# Side-chain changes in a minibinder against a DUF1902 protein

The starting design is a 94-residue minibinder that lays its fourth strand along a strand of its target, a DUF1902 domain-containing protein from Puia. All structures and outcomes here are computed predictions, untested by experiment.

Target, possibly one domain of the full protein: MKAHVNRQFIREIEKAFSTIYPYLRIEFPKDGIRWMTVEEEGIDSERWLRQAQDLLKSEVHLSDDMTVGELEARLQELLAVPVAIFRRSGKSWLETKMTRDWTLKQQNDHGRELANGIK

Starting binder: MLTVLLEIEIRGRRFYFLIRVRDDLSAEVEELENEGDVDRARALVARLGGNGVRLRAEPVDVSADASPEEIEALAREIVREVIDDKRLVRRQRQ

Here is the predicted structure of the unmutated complex.
Amino acid sequence: MKAHVNRQFIREIEKAFSTIYPYLRIEFPKDGIRWMTVEEEGIDSERWLRQAQDLLKSEVHLSDDMTVGELEARLQELLAVPVAIFRRSGKSWLETKMTRDWTLKQQNDHGRELANGIK
Amino acid sequence: MLTVLLEIEIRGRRFYFLIRVRDDLSAEVEELENEGDVDRARALVARLGGNGVRLRAEPVDVSADASPEEIEALAREIVREVIDDKRLVRRQRQ
Repeated sequence: MKAHVNRQFIREIEKAFSTIYPYLRIEFPKDGIRWMTVEEEGIDSERWLRQAQDLLKSEVHLSDDMTVGELEARLQELLAVPVAIFRRSGKSWLETKMTRDWTLKQQNDHGRELANGIK
Repeated sequence: MLTVLLEIEIRGRRFYFLIRVRDDLSAEVEELENEGDVDRARALVARLGGNGVRLRAEPVDVSADASPEEIEALAREIVREVIDDKRLVRRQRQ
């Protein structure tokens, strides 16, 4: 069973996550997702912000000790779409494919170090 | 050899490069001009496991009208960052 995904909800999830972990970024694949129509997306933007915040707090139970792999799995379970986590690497964002066992805090701290040139 | 799929986004325009970094740290950069090639590169990087990664840049100090040469030069600069991160990844696997 395929469901339509709200673009604004996804964007609000991405924004809310990066507000908590500024050197991490969630990527949801844009290809192959069945999006809601423009009319549906434009109806209730404040609802999607609140739902994104609630998702991260109440369903994901986002925490510093959670690993990247655990976050990816939980988001995929809740949203039924694949997800990847990227970490800041200098001026770029690098897929955390080789460090999925790191905690979100370790990844964010590493991204901060690489972005700022601090040891 | 590390294979990198690089996406550069400048104000909604997206550019994709397939980058092959050799053991001597030299890099071969190829721009991917259509979605079919990009899709194949995504699949390639996924199949390569730890030998393939995705990299994404959203530069803010580049003109929306940057020339193809300027975009490739930017891609090559970003490759240096990949090389640095590869070293840090190896340190952190301990």

Binder R54 and R56 pair backbone to backbone with target E95 and W93, and form salt bridges with target E95 and E27, respectively. Binder V53 and L55 rest against target L94, and the backbones of binder V45, G49 and G52 hydrogen-bond to target K97. The binder's second helix reaches target R87, H110 and L114.

Each step changes the reference, meaning the best design so far.

## Step 1: G50P

Q: Binder G50, in a loop, only grazes target M98. How would binding shift with proline there?

A: It would probably not shift. Proline also just grazes M98, while binder R14 comes near the like-charged target K30. The loop seems to tolerate a rigid residue, but the reference stays.

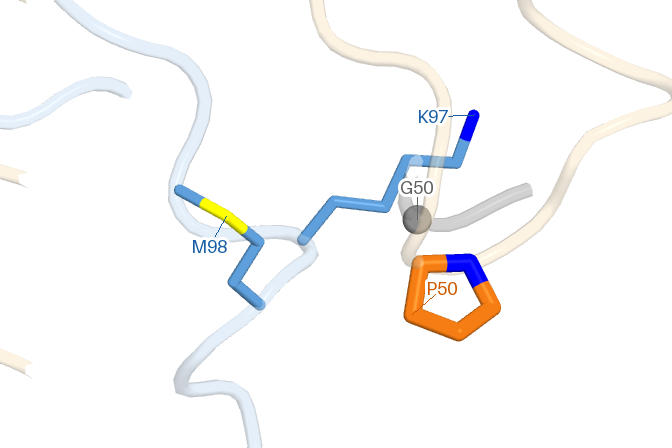
G50P near target K97 and M98, with the old side chain gray, the new one orange and target residues blue. Dashes in these pictures mark polar contacts in a single prediction; a bond that most other predictions lack is treated as absent in the text.

## Step 2: R42L

Q: Binder R42, in the first helix, forms a salt bridge with target D31. Give me a call on R42L: keep, cut, or indifferent?

A: Indifferent; predicted binding is flat, and R42 stays. Leucine finds no lasting partner, and binder L88 loses touch with target H110. The bridge apparently adds little, as is common for exposed charge pairs.

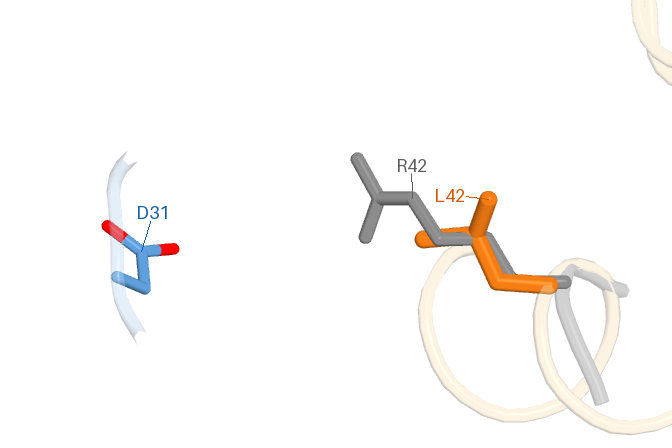
R42L beside target D31.

## Step 3: D85E

Q: Binder D85, in the second helix, pairs with target R87 and leans on L114. Could D85E cost the binder some of its grip?

A: No, the predicted grip tightens, and this becomes the reference. Glutamate keeps the R87 salt bridge and lies against target L94 and M98 instead of L114. Binder L88 and Q92 also gain contact with target W102. The extra methylene probably lets the helix settle better while preserving the charge pair.

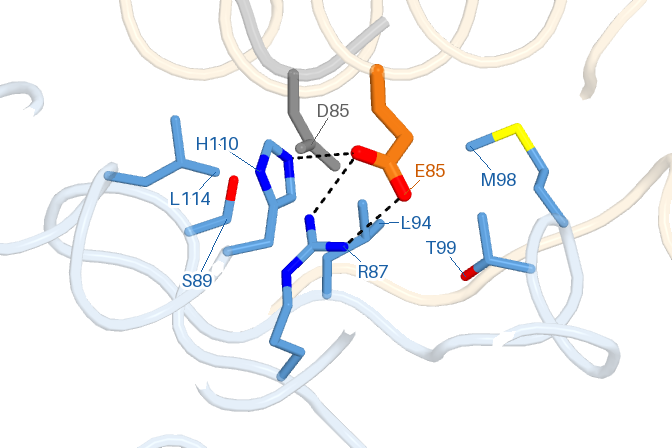
D85E among target R87, S89, L94, M98, T99, H110 and L114.

## Step 4: E85S

Q: Binder E85 now engages target R87, L94 and M98. What consequence does E85S have for binding?

A: Predicted binding becomes much weaker, so E85 stays. Serine touches target L114 but forms no salt bridge, and the binder repositions. Binder L2 leaves target M98 and binder L88 leaves W102. New contacts, from binder E58 to target R25 and binder V89 to H110, do not compensate. Serine likely lacks both the charge and the reach that suit this site.

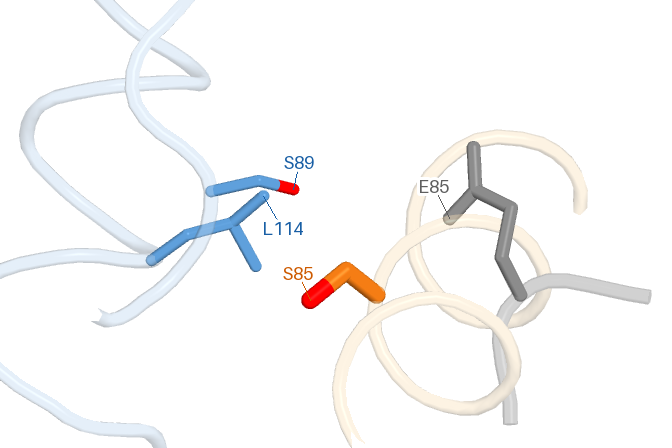
E85S with target S89 and L114, the old binder laid onto the new pose.

## Step 5: E81L

Q: Binder E81, in the second helix, rests against target S89 in the reference. What happens to binding in the E81L variant?

A: It likely stays put, and so does the reference. Leucine also rests against S89, though the binder moves: target K97 trades its bonds to binder V45, G49 and G52 for contacts with V53, R54 and L55. The charge at position 81 seems dispensable.

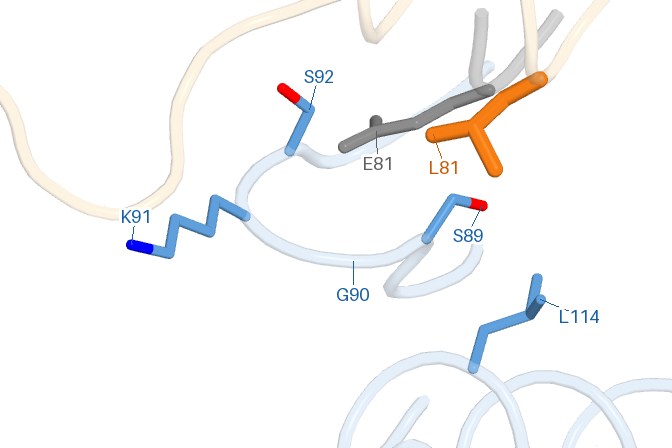
E81L near target S89, G90, K91, S92 and L114.

## Step 6: A46W

Q: Binder A46, in the first helix, brushes target K97. How would binding shift if the binder took on A46W?

A: It would probably hold steady, so alanine stays. Tryptophan makes no more than the same slight contact, suggesting that its ring finds no pocket to fill.

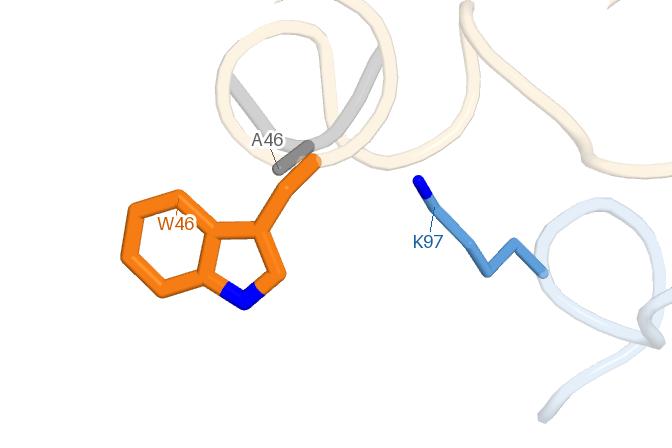
A46W beside target K97.

## Step 7: E81D

Q: Binder E81 lies against target S89. Is E81D a keep, a cut, or indifferent?

A: Indifferent; modelled binding is flat, and E81 remains. The shorter aspartate only skims target S89 and G90. Together with the leucine result, this suggests that position 81 carries little of the interface.

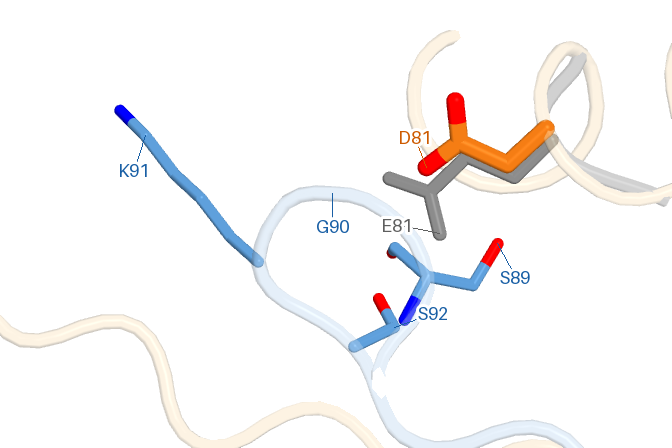
E81D near target S89, G90, K91 and S92.

## Step 8: E58D

Q: Binder E58, in the loop after the fourth strand, has no lasting target partner in the reference. Could E58D loosen the binder's hold?

A: No, the hold is predicted to tighten, and E58D joins D85E in the reference. Aspartate forms a salt bridge with target R88, nestles against K91 and pairs with the K91 backbone. The shorter side chain probably places its charge where R88 can meet it while the strand pairing extends.

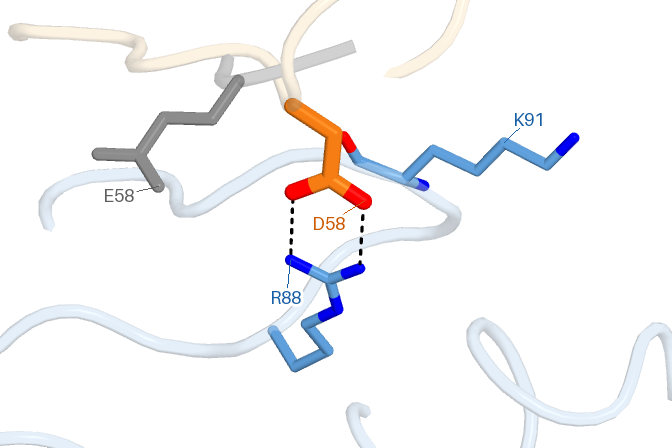
E58D with target R88 and K91.

## Step 9: G50P

Q: In the updated reference, binder G50 lightly touches target K97 and M98. What consequence does G50P have now?

A: None is predicted, and glycine stays. Proline keeps the same faint contacts, so stiffening this loop again seems to offer nothing.

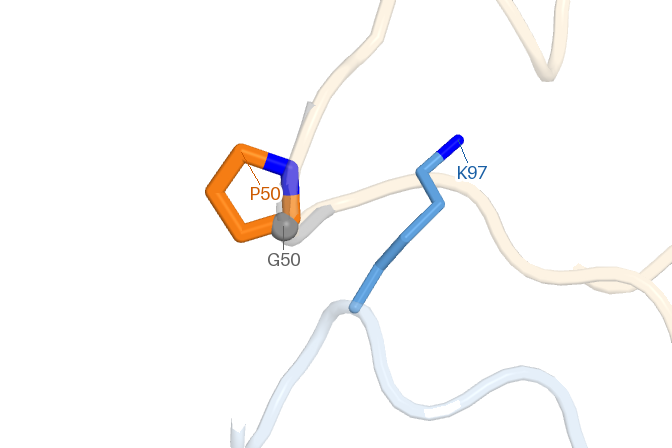
G50P beside target K97.

## Step 10: D39E

Q: Binder D39, in the first helix, makes no regular contact with the target. What happens to binding with D39E?

A: It likely stays level, and the change is not adopted. Glutamate finds no partner either, so extra length presumably has nothing to reach here.

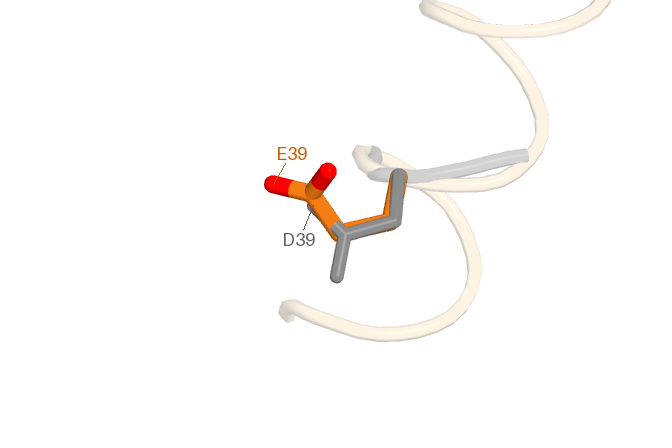
D39E, with no target residue close enough to draw.

## Step 11: R56Y

Q: Binder R56, in the fourth strand, bridges to target E27 and pairs with the W93 backbone. How would binding shift with R56Y?

A: It would probably not move, and R56 is retained. Tyrosine keeps the backbone pairing, hydrogen-bonds to E27 and lays its ring against target F86. These contacts may roughly repay the lost salt bridge.

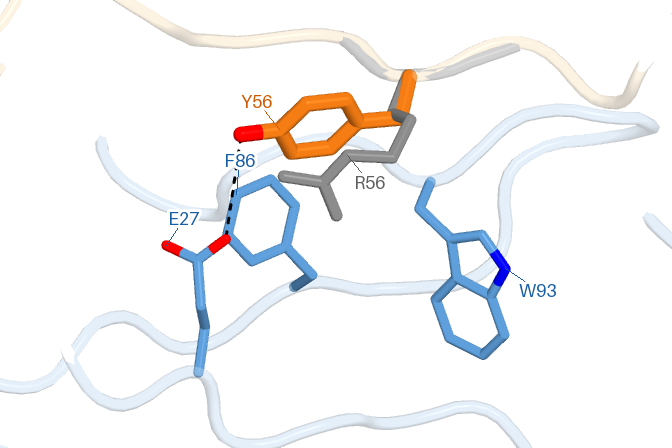
R56Y with target E27, F86 and W93.

## Step 12: A57S

Q: Binder A57, in the fourth strand, grazes target K91 and S92. Your call on A57S: keep, cut, or indifferent?

A: Indifferent; computed binding is flat, so A57 stays. Serine grazes the same residues, and its hydroxyl apparently finds no useful partner.

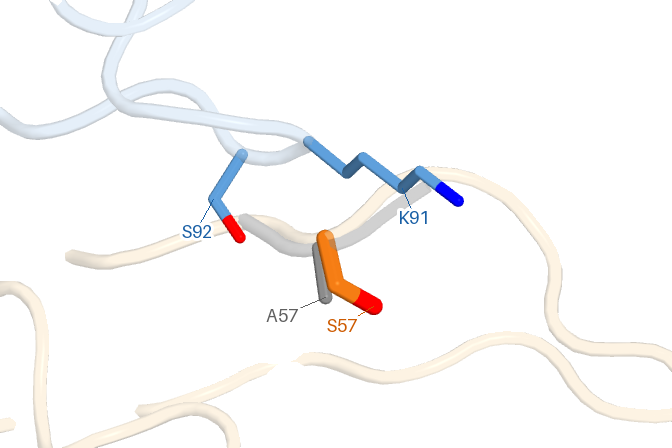
A57S beside target K91 and S92.

## Step 13: L88S

Q: Binder L88, in the second helix, sits against target W102. Could L88S cost the binder some of its grip?

A: Yes, the predicted grip loosens, and L88 stays. Serine loses the contact, and binder Q92 loses its hydrogen bond to W102. Leucine probably covers the aromatic ring in a way a small polar residue cannot, steadying this end of the helix.

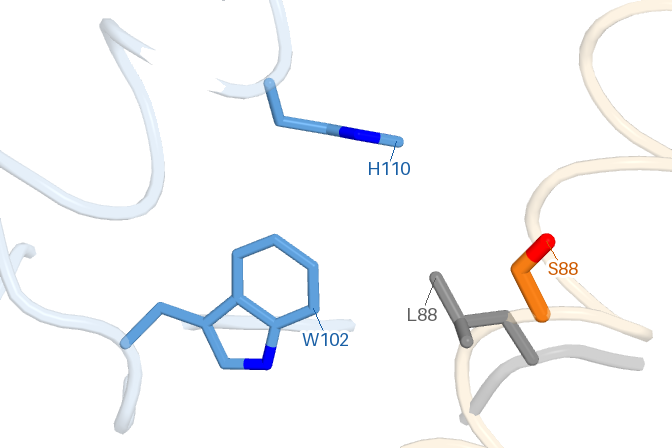
L88S near target W102 and H110.

## Step 14: G52D

Q: Binder G52, at the start of the fourth strand, hydrogen-bonds through its backbone to target K97. What consequence does G52D have?

A: Binding is predicted to become much weaker, so glycine stays. Aspartate holds on to nothing, and the binder slides, with its R56 now pairing with target E95 and its L55 meeting M98. Binder V45 and G49 lose K97, and binder L2 loses M98. Although an acid might seem to suit a nearby lysine, any side chain here may disturb the backbone shape that receives K97.

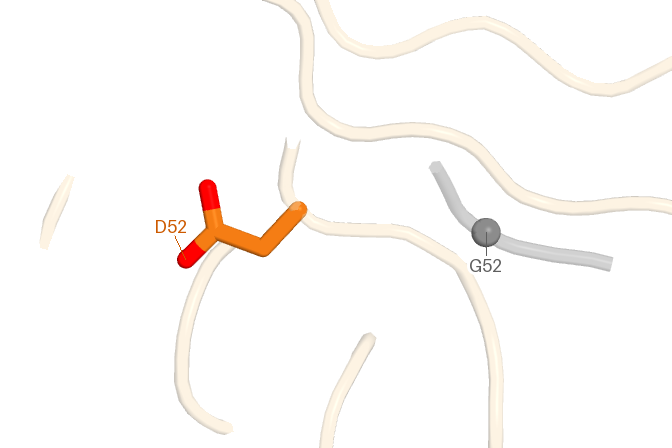
G52D with the old binder laid onto the new pose and no target residue close enough to draw.

## Step 15: E30R

Q: Binder E30, in the third strand, has no persistent target contact. What happens to binding in the E30R variant?

A: It likely goes down, and E30 is kept. Arginine finds no partner either. Binder E81 gains a hydrogen bond to target S89, but binder D58 loses its hold on target R88 and K91. The effect seems indirect, and the contacts do not show how it arises.

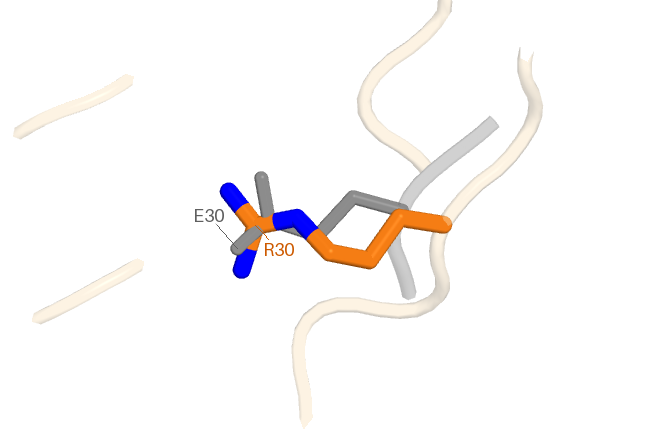
E30R, with no target residue near enough to draw.

## Step 16: G50Q

Q: Binder G50 skims target K97 and M98. How would binding shift if the binder took on G50Q?

A: It would probably stay as it is, leaving the reference unchanged. Glutamine skims the same residues, so the loop seems to accept a flexible polar side chain without using it.

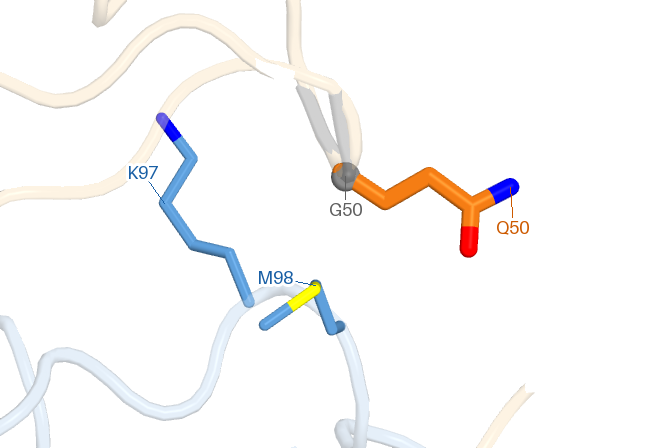
G50Q beside target K97 and M98.

## Step 17: A57N

Q: Binder A57 lies at the fringe of target K91 and S92. Give me a call on A57N: keep, cut, or indifferent?

A: Indifferent; predicted binding is flat, and alanine remains. Asparagine hydrogen-bonds to target S92, and binder E81 to target S89. Such bonds may merely replace ones made with water.

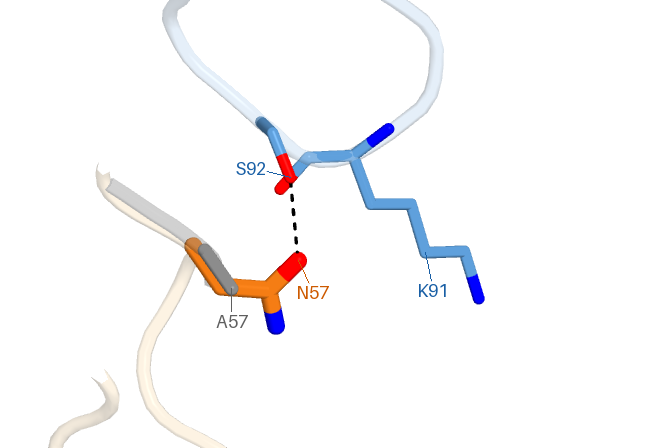
A57N beside target K91 and S92.

## Step 18: D58N

Q: Binder D58 bridges to target R88 and pairs with K91. Could D58N weaken the binder's hold?

A: Yes, the modelled hold loosens, so D58 stays. Asparagine is about the same size but neutral, and it loses both partners. Since glutamate also fares worse, the site probably needs negative charge on a short side chain.

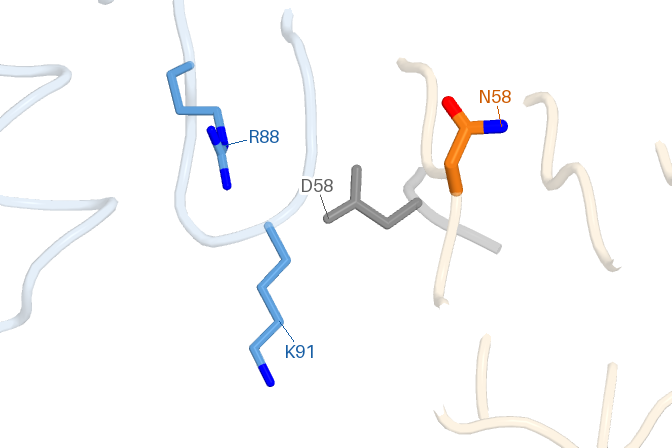
D58N with target R88 and K91.

## Step 19: G50W

Q: Binder G50 makes only glancing contact with target K97 and M98. What consequence does G50W have?

A: Predicted binding becomes weaker, and the change is dropped. Tryptophan gains no lasting contact, and the binder moves. Target K97 leaves binder V45, G49 and G52 for V53 and R54, while binder L55 meets target M98. Because proline and glutamine are tolerated, the ring's bulk is a plausible cause. A similar K97 rearrangement carries no predicted cost in E81L, however, so the contacts are not the whole explanation.

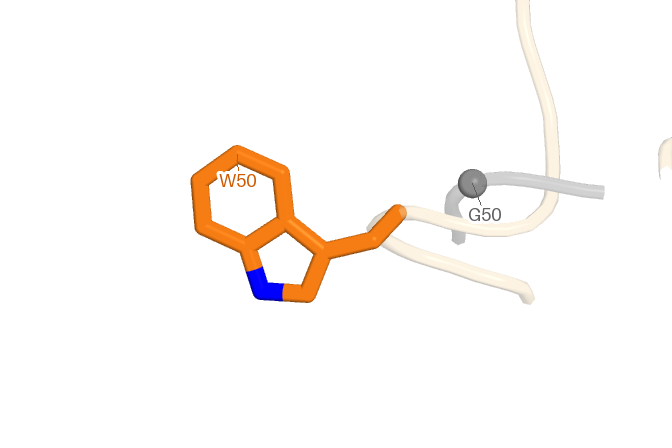
G50W with the old binder laid onto the new pose and no target residue close enough to draw.

## The final design: E58D/D85E

The best design carries E58D/D85E. It is predicted to bind far better than the starting design, with a confidently modelled interface.

Final binder: MLTVLLEIEIRGRRFYFLIRVRDDLSAEVEELENEGDVDRARALVARLGGNGVRLRADPVDVSADASPEEIEALAREIVREVIDEKRLVRRQRQ

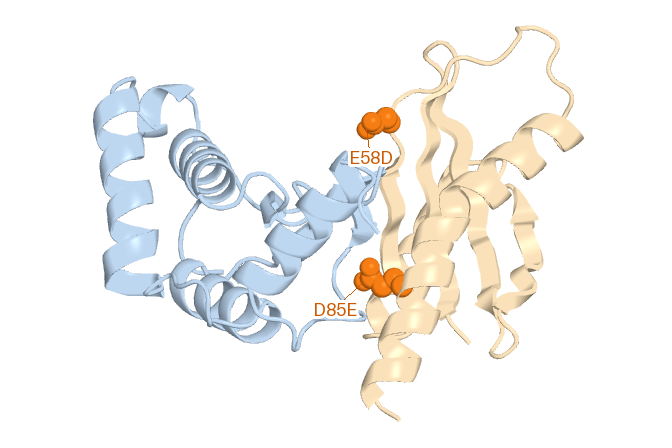
The whole final complex, with the target pale blue, the binder pale orange and the side chains of E58D/D85E as orange spheres.

## What this target wants

The predictions favor a binder strand paired with the target backbone at K91, W93 and E95. Binder V53 and L55 cover target L94, and binder R54 meets target E27, E95 and F86, though none of these binder positions is varied here. Binder position 56 accepts arginine or tyrosine.

They also favor acids of matched length at the target's arginines: aspartate at binder 58 for R88, and glutamate at binder 85 for R87. Binder 88 does better with hydrophobic leucine against target W102, and binder 52 with glycine beside target K97.

The changes to avoid, by these predictions, are neutral replacements for those acids, serine at binder 88, aspartate at 52, tryptophan at 50 and arginine at 30. Binder positions 39, 42, 46, 57 and 81 tolerate the changes tried, with no predicted gain.